Tuning a nanobody against a glyoxalase family protein

The target is a glyoxalase/bleomycin resistance protein/dioxygenase, with this sequence: MNPLHHHDKLQTDIYESLHVIRMPPFHLAFPVHDLEAARRFYSDLLGCPTGRESDQWIDFNLYGHQIVAHVAPRSEKSSTHHVDGEDVPVPHFGLILEWGDWEKLARKLEDAECRFLIKPGIRFKGQAGEQATMFVSDPSGNALEFKAFRSSEDIFAREKP

The starting binder is a 124-residue nanobody: EVQLVESGGGVVQPGGSLRLSCAASGFSLIPHEMYWYRQAAGIERELIASIFSHGITFYVDSVKGRFTISRDNSENTMYLQMNSLRAEDTGLYYCTAYVATTPNDYEGDMEQYWGQGTLVTVSS

The site is built from target loops, including H33 and D34, S54 to Q56, A72 to R74 and E113 to R115, along with strand residue V71 and helical residues between L35 and L45. In the starting design, the binder's CDR1 sits against target H33, D34, P73 and R74, and its CDR2 covers V71, A72 and their surroundings. From CDR3, binder Y106 rests against target R40, F41, L45, A112 and C114.

Every structure and binding outcome here is computed rather than measured. Numbering runs sequentially along each chain, with no antibody scheme. Each trial starts from the best design so far, called the baseline, and is compared with it.

The first trial is E33->R/Y98->L. Binder E33, in CDR1, lies against target H33 and forms a salt bridge with R74, while binder Y98, in CDR3, leans on the same arginine. Predicted engagement of the target wanes, and the baseline stays. The variant has no reliable bound position. Placing a positive charge beside R74 and removing an aromatic neighbor could each hurt, but their effects cannot be separated here.

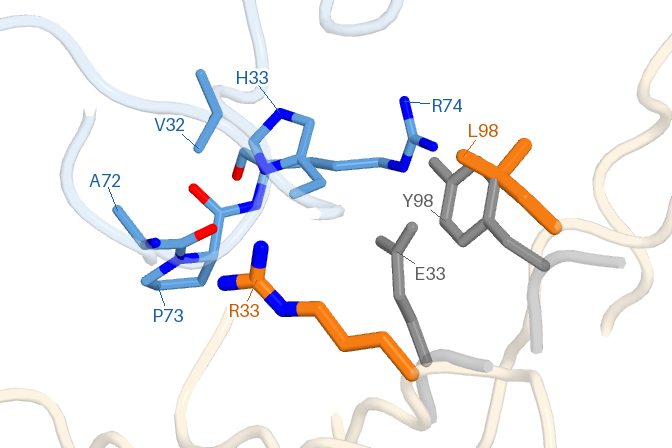
E33->R/Y98->L laid onto the baseline pose, with old side chains in gray, new ones in orange and target residues, including H33, P73 and R74, in blue. Dashes in these pictures mark polar contacts in a single prediction; the description keeps to bonds found in a majority of the models.

E107->R reverses the charge of a CDR3 residue that only grazes target E113, R115, D138 and P139. According to the structural model, the substitution decreases binding, so it is dropped. The complex is too uncertain for its contacts to explain why.

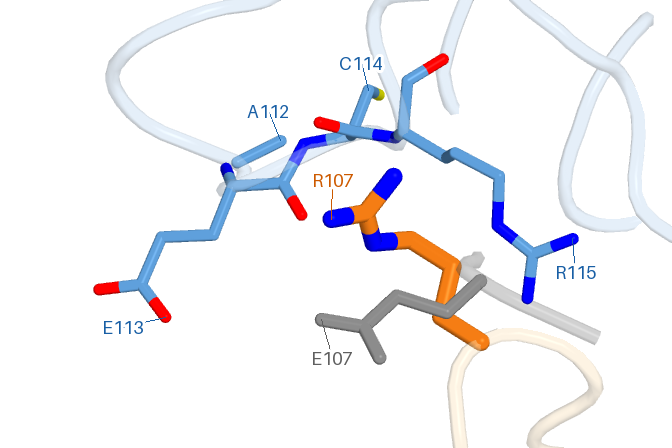
E107->R laid onto the baseline pose, near target E113, C114 and R115.

F52->Y adds a hydroxyl to a CDR2 ring that sits against target H33, V71 and A72. In the prediction, the variant seems to bind less strongly than the baseline, and F52 stays. No dependable pose emerges, though a larger, more polar ring may fit poorly against this mostly nonpolar patch.

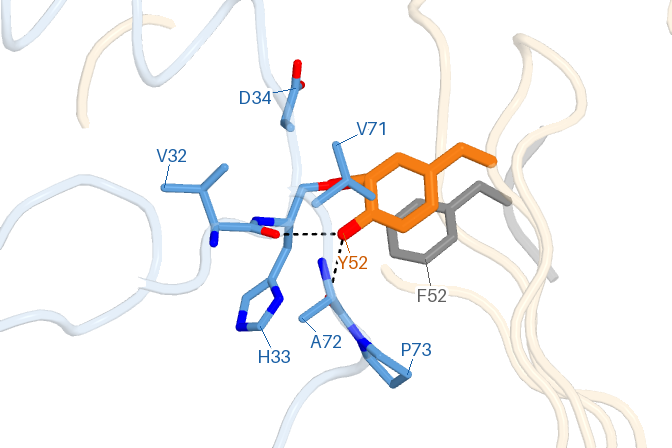
F52->Y beside target H33, V71 and A72.

Y98->G/E107->M changes two CDR3 residues, the tyrosine against target R74 and the glutamate skimming E113 and R115. The variant is predicted to bind worse than the baseline, and neither substitution is kept. Its placement is uncertain. Glycine removes the ring and may loosen the loop, but the methionine could also contribute.

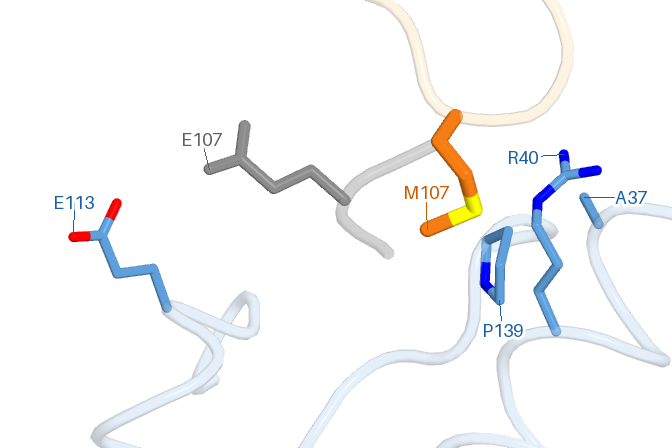
E107->M laid onto the baseline pose, with target A37, R40, E113 and P139.

E33->M replaces the binder glutamate that touches target H33 and pairs with R74, using a neutral side chain of similar size. Modelled engagement weakens, and the glutamate stays. There is no trustworthy pose to inspect, but both replacements tried at this position remove its negative charge, which suggests that the salt bridge matters.

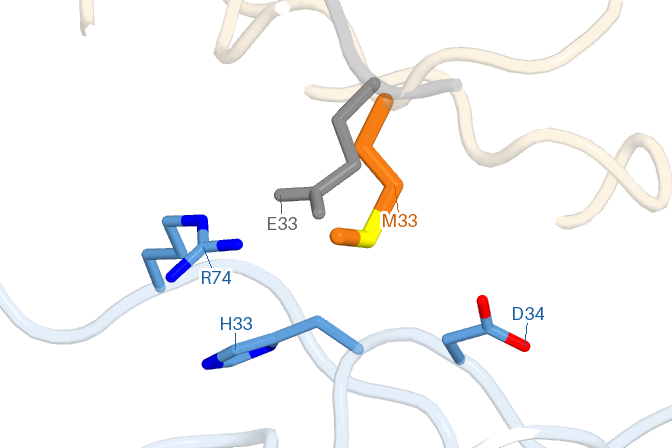
E33->M laid onto the baseline pose, near target H33, D34 and R74.

N104->E puts an acid at a CDR3 position that has no consistent contact with the target. According to the structural model, this decreases binding, and it is not carried forward. The variant cannot be placed with confidence, so the cause remains open.

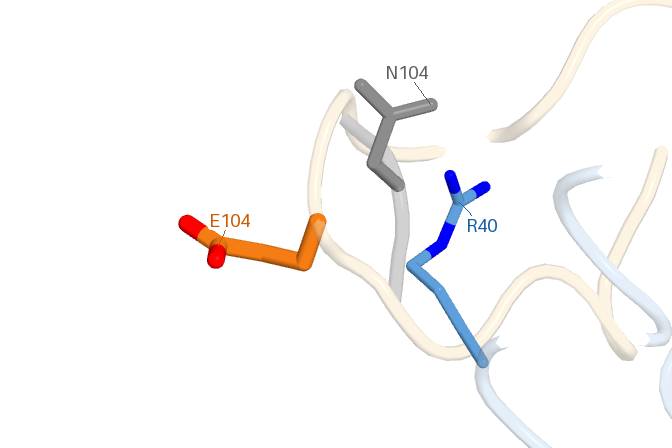
N104->E with target R40.

Y35->R replaces a CDR1 tyrosine that lies against target P73 and R74 and hydrogen-bonds to the R74 backbone. The modelled variant appears to bind less strongly than the baseline, which stands. Its pose is unresolved, but arginine plausibly gives up the ring's fit against proline while bringing a like charge toward R74.

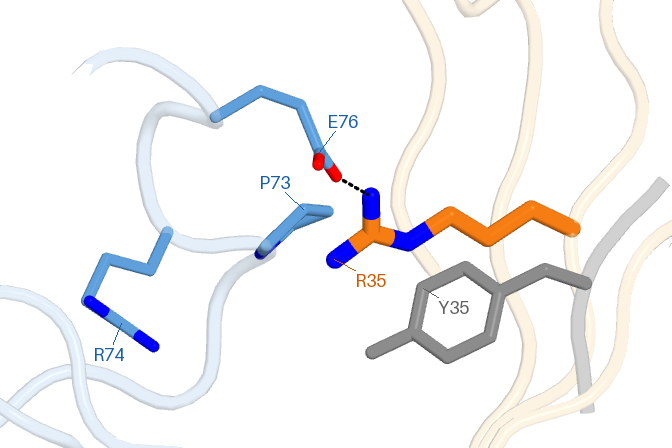
Y35->R beside target P73, R74 and E76.

H54->R changes a CDR2 histidine that makes no lasting contact with the target. According to the prediction, the variant binds far better than the baseline, and it becomes the new baseline. Binder R54 forms a salt bridge with E36 on the target helix. Arginine's length and charge probably let it use a partner that histidine misses, and the benefit seems to outweigh having target R39 close by.

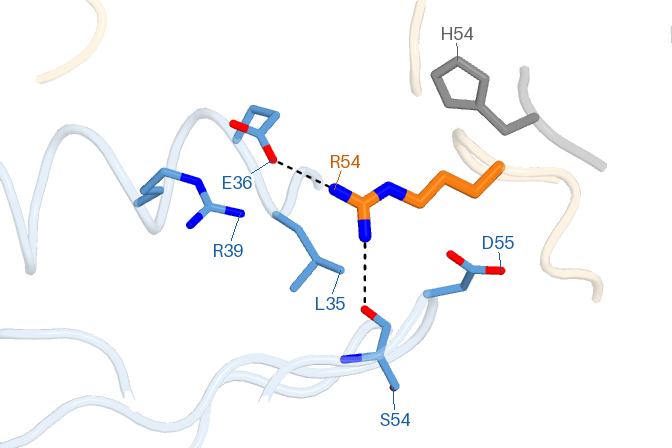
H54->R with target E36, R39 and D55.

I56->N makes a polar residue of the CDR2 isoleucine resting on target D55 and Q56. Computed engagement wanes, so I56 is retained. The asparagine hydrogen-bonds to the D55 backbone and touches V71, while binder H32 and N104 gain bonds to the backbones of target H33 and E113. These may not repay the lost nonpolar packing, since polar groups must give up water before they can bond to a partner.

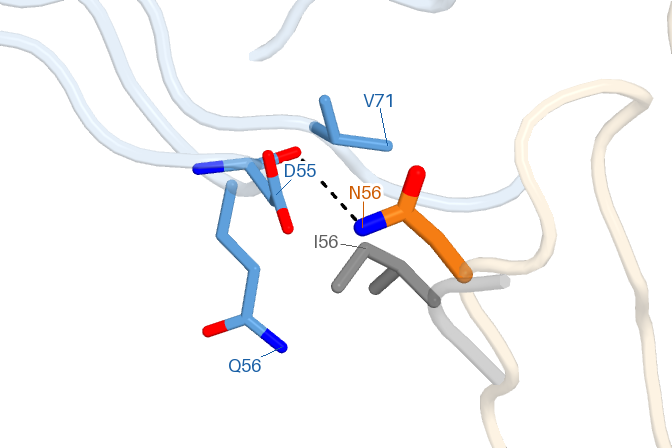
I56->N among target D55, Q56 and V71.

G108->Y adds a large ring where a CDR3 glycine just brushes target P139. The structural model has binding decrease, and the glycine stays. The tyrosine does settle against target R115, S137, D138 and P139, so the contacts do not explain the loss. Perhaps the loop needs a backbone shape that glycine adopts more easily.

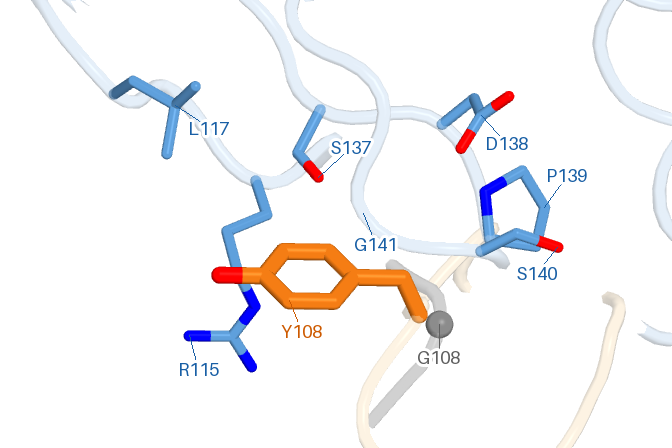
G108->Y with target R115, S137, D138 and P139.

Y35->R is now tried on the baseline carrying R54, again replacing the tyrosine that lies on target P73 and R74 and bonds to the R74 backbone. This variant is predicted to bind far less strongly than the baseline and is discarded. It has no credible pose. Losses in both backgrounds suggest that the tyrosine is an anchor, or at least that arginine is unwelcome beside R74.

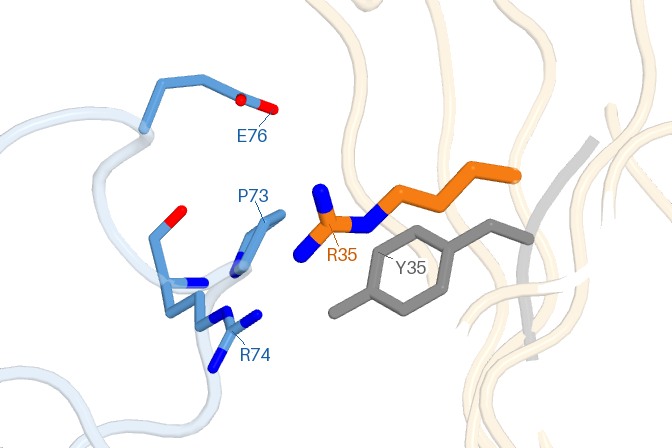
Y35->R in the R54 background, beside target P73, R74 and E76.

M110->Y alters a CDR3 methionine in glancing contact with target R74. According to the prediction, the variant binds about as well as the baseline, which is left unchanged. Y110 hydrogen-bonds to target D34, and binder H32 picks up a bond to the backbone of target H33. The new bonds may simply replace equally good ones to water.

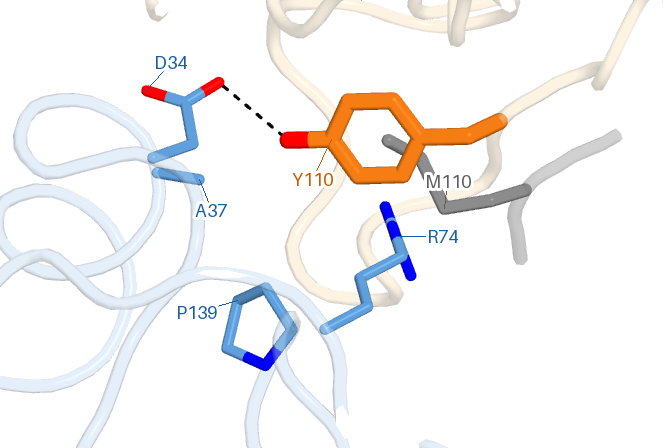
M110->Y with target D34, A37, R74 and P139.

H32->K/R54->Q changes the CDR1 histidine, which in this baseline touches and hydrogen-bonds to target D34, and the arginine paired with target E36. Predicted engagement falls, and the pair is rejected. K32 forms a salt bridge with D34, but Q54 only grazes that residue and the E36 bridge is gone. CDR3 shifts too: binder Y106 leaves target R40, F41 and L45 for R115, and binder D105 meets A37 and P139. Losing R54 is a likely cause given its earlier effect, though K32 may share the blame.

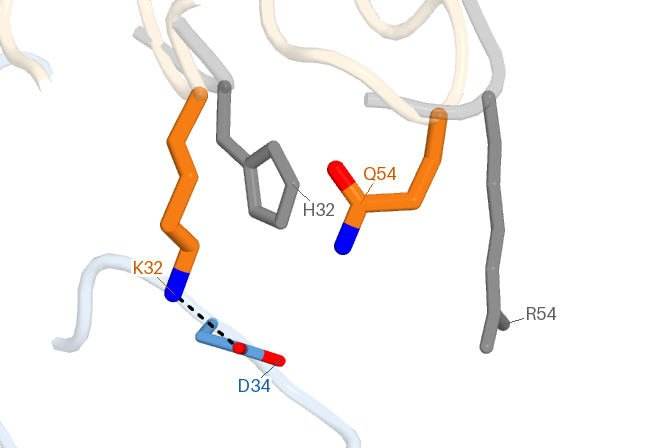
H32->K/R54->Q near target D34, with the old binder laid onto the new pose.

E107->R is tried with R54 in place, where the binder's glutamate now rests against target C114. According to the structural model, the substitution increases binding, and it joins the baseline. R107 keeps the C114 contact and hydrogen-bonds to the backbone of target E113, despite the like charge of nearby R115. The same substitution fares worse on the starting design, so its value depends on context. Possibly R54 steadies the complex in a position where this arginine can reach the backbone.

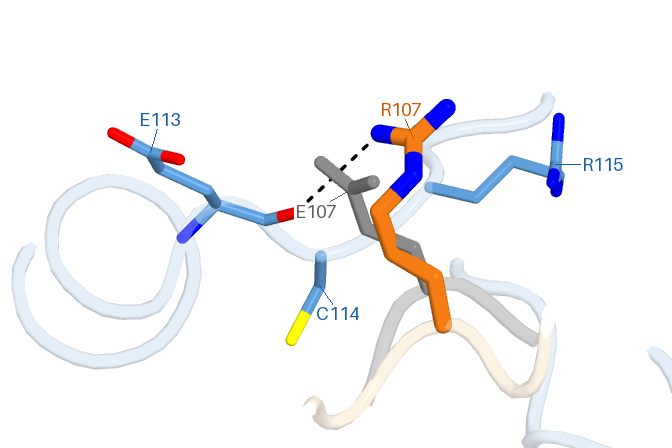
E107->R in the R54 background, beside target E113, C114 and R115.

F52->L/D105->P replaces the CDR2 ring, now lying against target H33, V71, A72 and P73, and a CDR3 aspartate that skims R40. In the prediction, the variant seems to bind more strongly than the baseline, and both substitutions are carried forward. L52 holds on to V71 and A72, while P105 only brushes R40 and P139.

Elsewhere, binder S53 gains a hydrogen bond to target D34, and binder N104 bonds to the backbones of A112 and E113. Binder H32 lets go of target H33 and D34, and framework residue L47 leaves P73. The smaller leucine may let CDR2 settle differently, and proline may stiffen CDR3 next to N104, but neither can be credited alone.

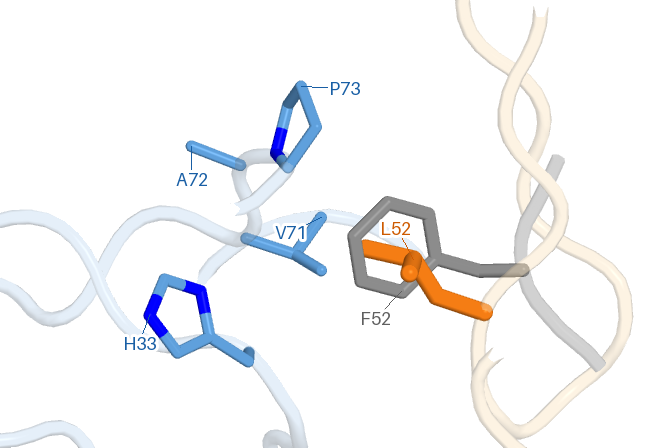
F52->L with target H33, V71, A72 and P73.

L52->G removes the binder side chain that covers target V71 and A72. According to the prediction, the variant binds worse than the baseline, so leucine stays. Glycine makes no stable contact, and binder I56 slips off target Q56, although binder L47 and R54 gain packing against P73 and E36. Taken with the tyrosine result, this suggests that position 52 needs nonpolar bulk of moderate size.

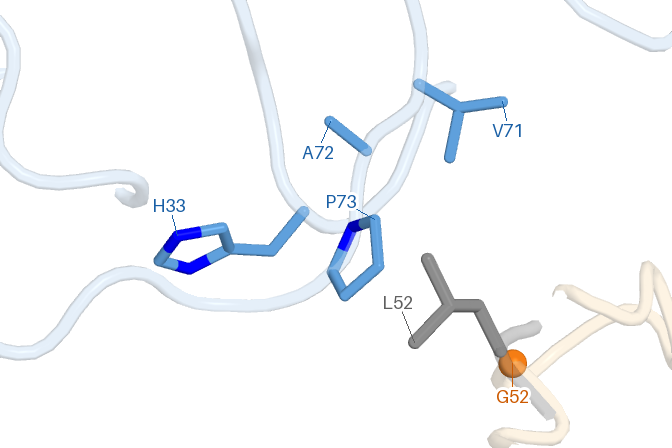
L52->G with target H33, V71, A72 and P73.

M110->E puts a negative charge in place of the binder methionine at the edge of target R74. Modelled engagement declines, and the baseline holds. E110 does form a salt bridge with R74. Binder E33 also gains contact with target H33, and binder R107 bonds to the C114 backbone, but the bond from binder S53 to target D34 disappears. With R74 already paired to binder E33, another acid may add too little to pay for the rearrangement.

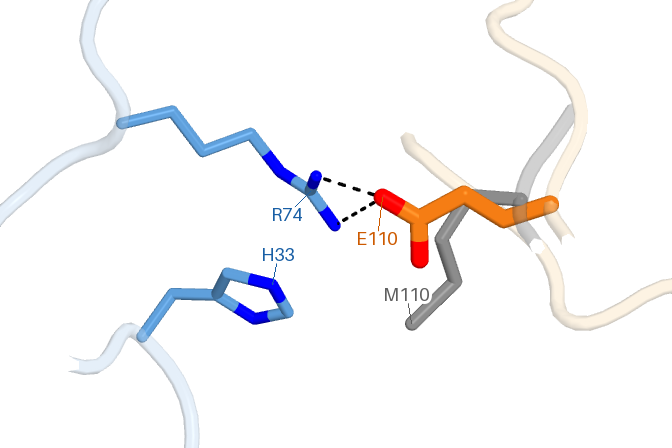
M110->E beside target H33 and R74.

N104->S shortens the CDR3 asparagine that now hydrogen-bonds to the backbones of target A112 and E113. According to the structural model, this decreases binding, and N104 is kept. Serine scarcely reaches either residue, although binder R107 gains packing against E113 and C114. The amide's reach probably matters here. Glutamate also fares worse before these bonds appear, so asparagine may support the loop's shape as well.

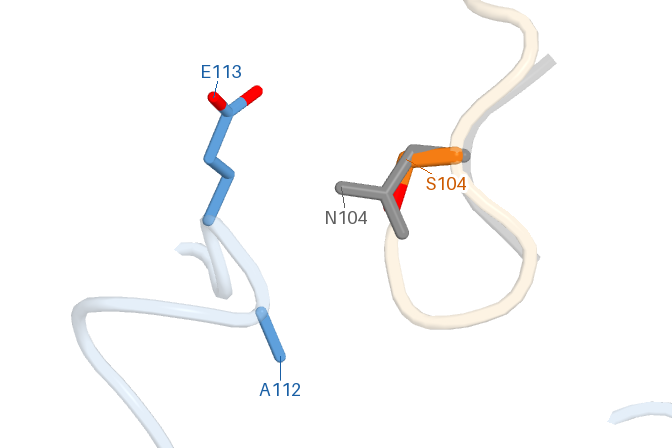
N104->S beside target A112 and E113.

The best design of the series carries F52->L/H54->R/D105->P/E107->R. It has a confidently modelled interface and is predicted to bind far better than the start.

Its sequence is: EVQLVESGGGVVQPGGSLRLSCAASGFSLIPHEMYWYRQAAGIERELIASILSRGITFYVDSVKGRFTISRDNSENTMYLQMNSLRAEDTGLYYCTAYVATTPNPYRGDMEQYWGQGTLVTVSS

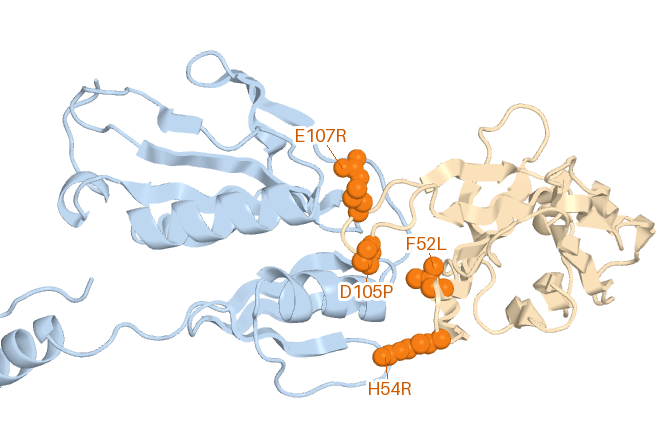
The whole final complex, with the target in pale blue, the binder in pale orange and the side chains that differ from the start as orange spheres.

For this target, the predictions favor an arginine at binder position 54 to reach target E36, the substitution with the largest predicted gain. Around target P73 and R74, they favor an acid at binder position 33 and a tyrosine at 35, with Y98 alongside, though that residue is never changed alone. CDR2 does best with nonpolar side chains: L52 and the untested F58 over target V71 and A72, and I56 against D55 and Q56. Binder S53 adds a hydrogen bond to D34.

In CDR3, the favored arrangement has Y106, also untested, against target R40, F41, L45 and A112. An asparagine at 104 and, once R54 is present, an arginine at 107 bond to the target backbone around E113. Glycine is preferred to tyrosine at 108, and proline at 105 is supported only together with L52.

The predictions argue against positive charge at binder positions 33 and 35, tyrosine or glycine at 52, asparagine at 56, serine at 104 and glutamate at 104 or 110. They also caution against judging a substitution by the contacts it adds, since several variants gain a hydrogen bond, a salt bridge or packing and still rank below their baseline.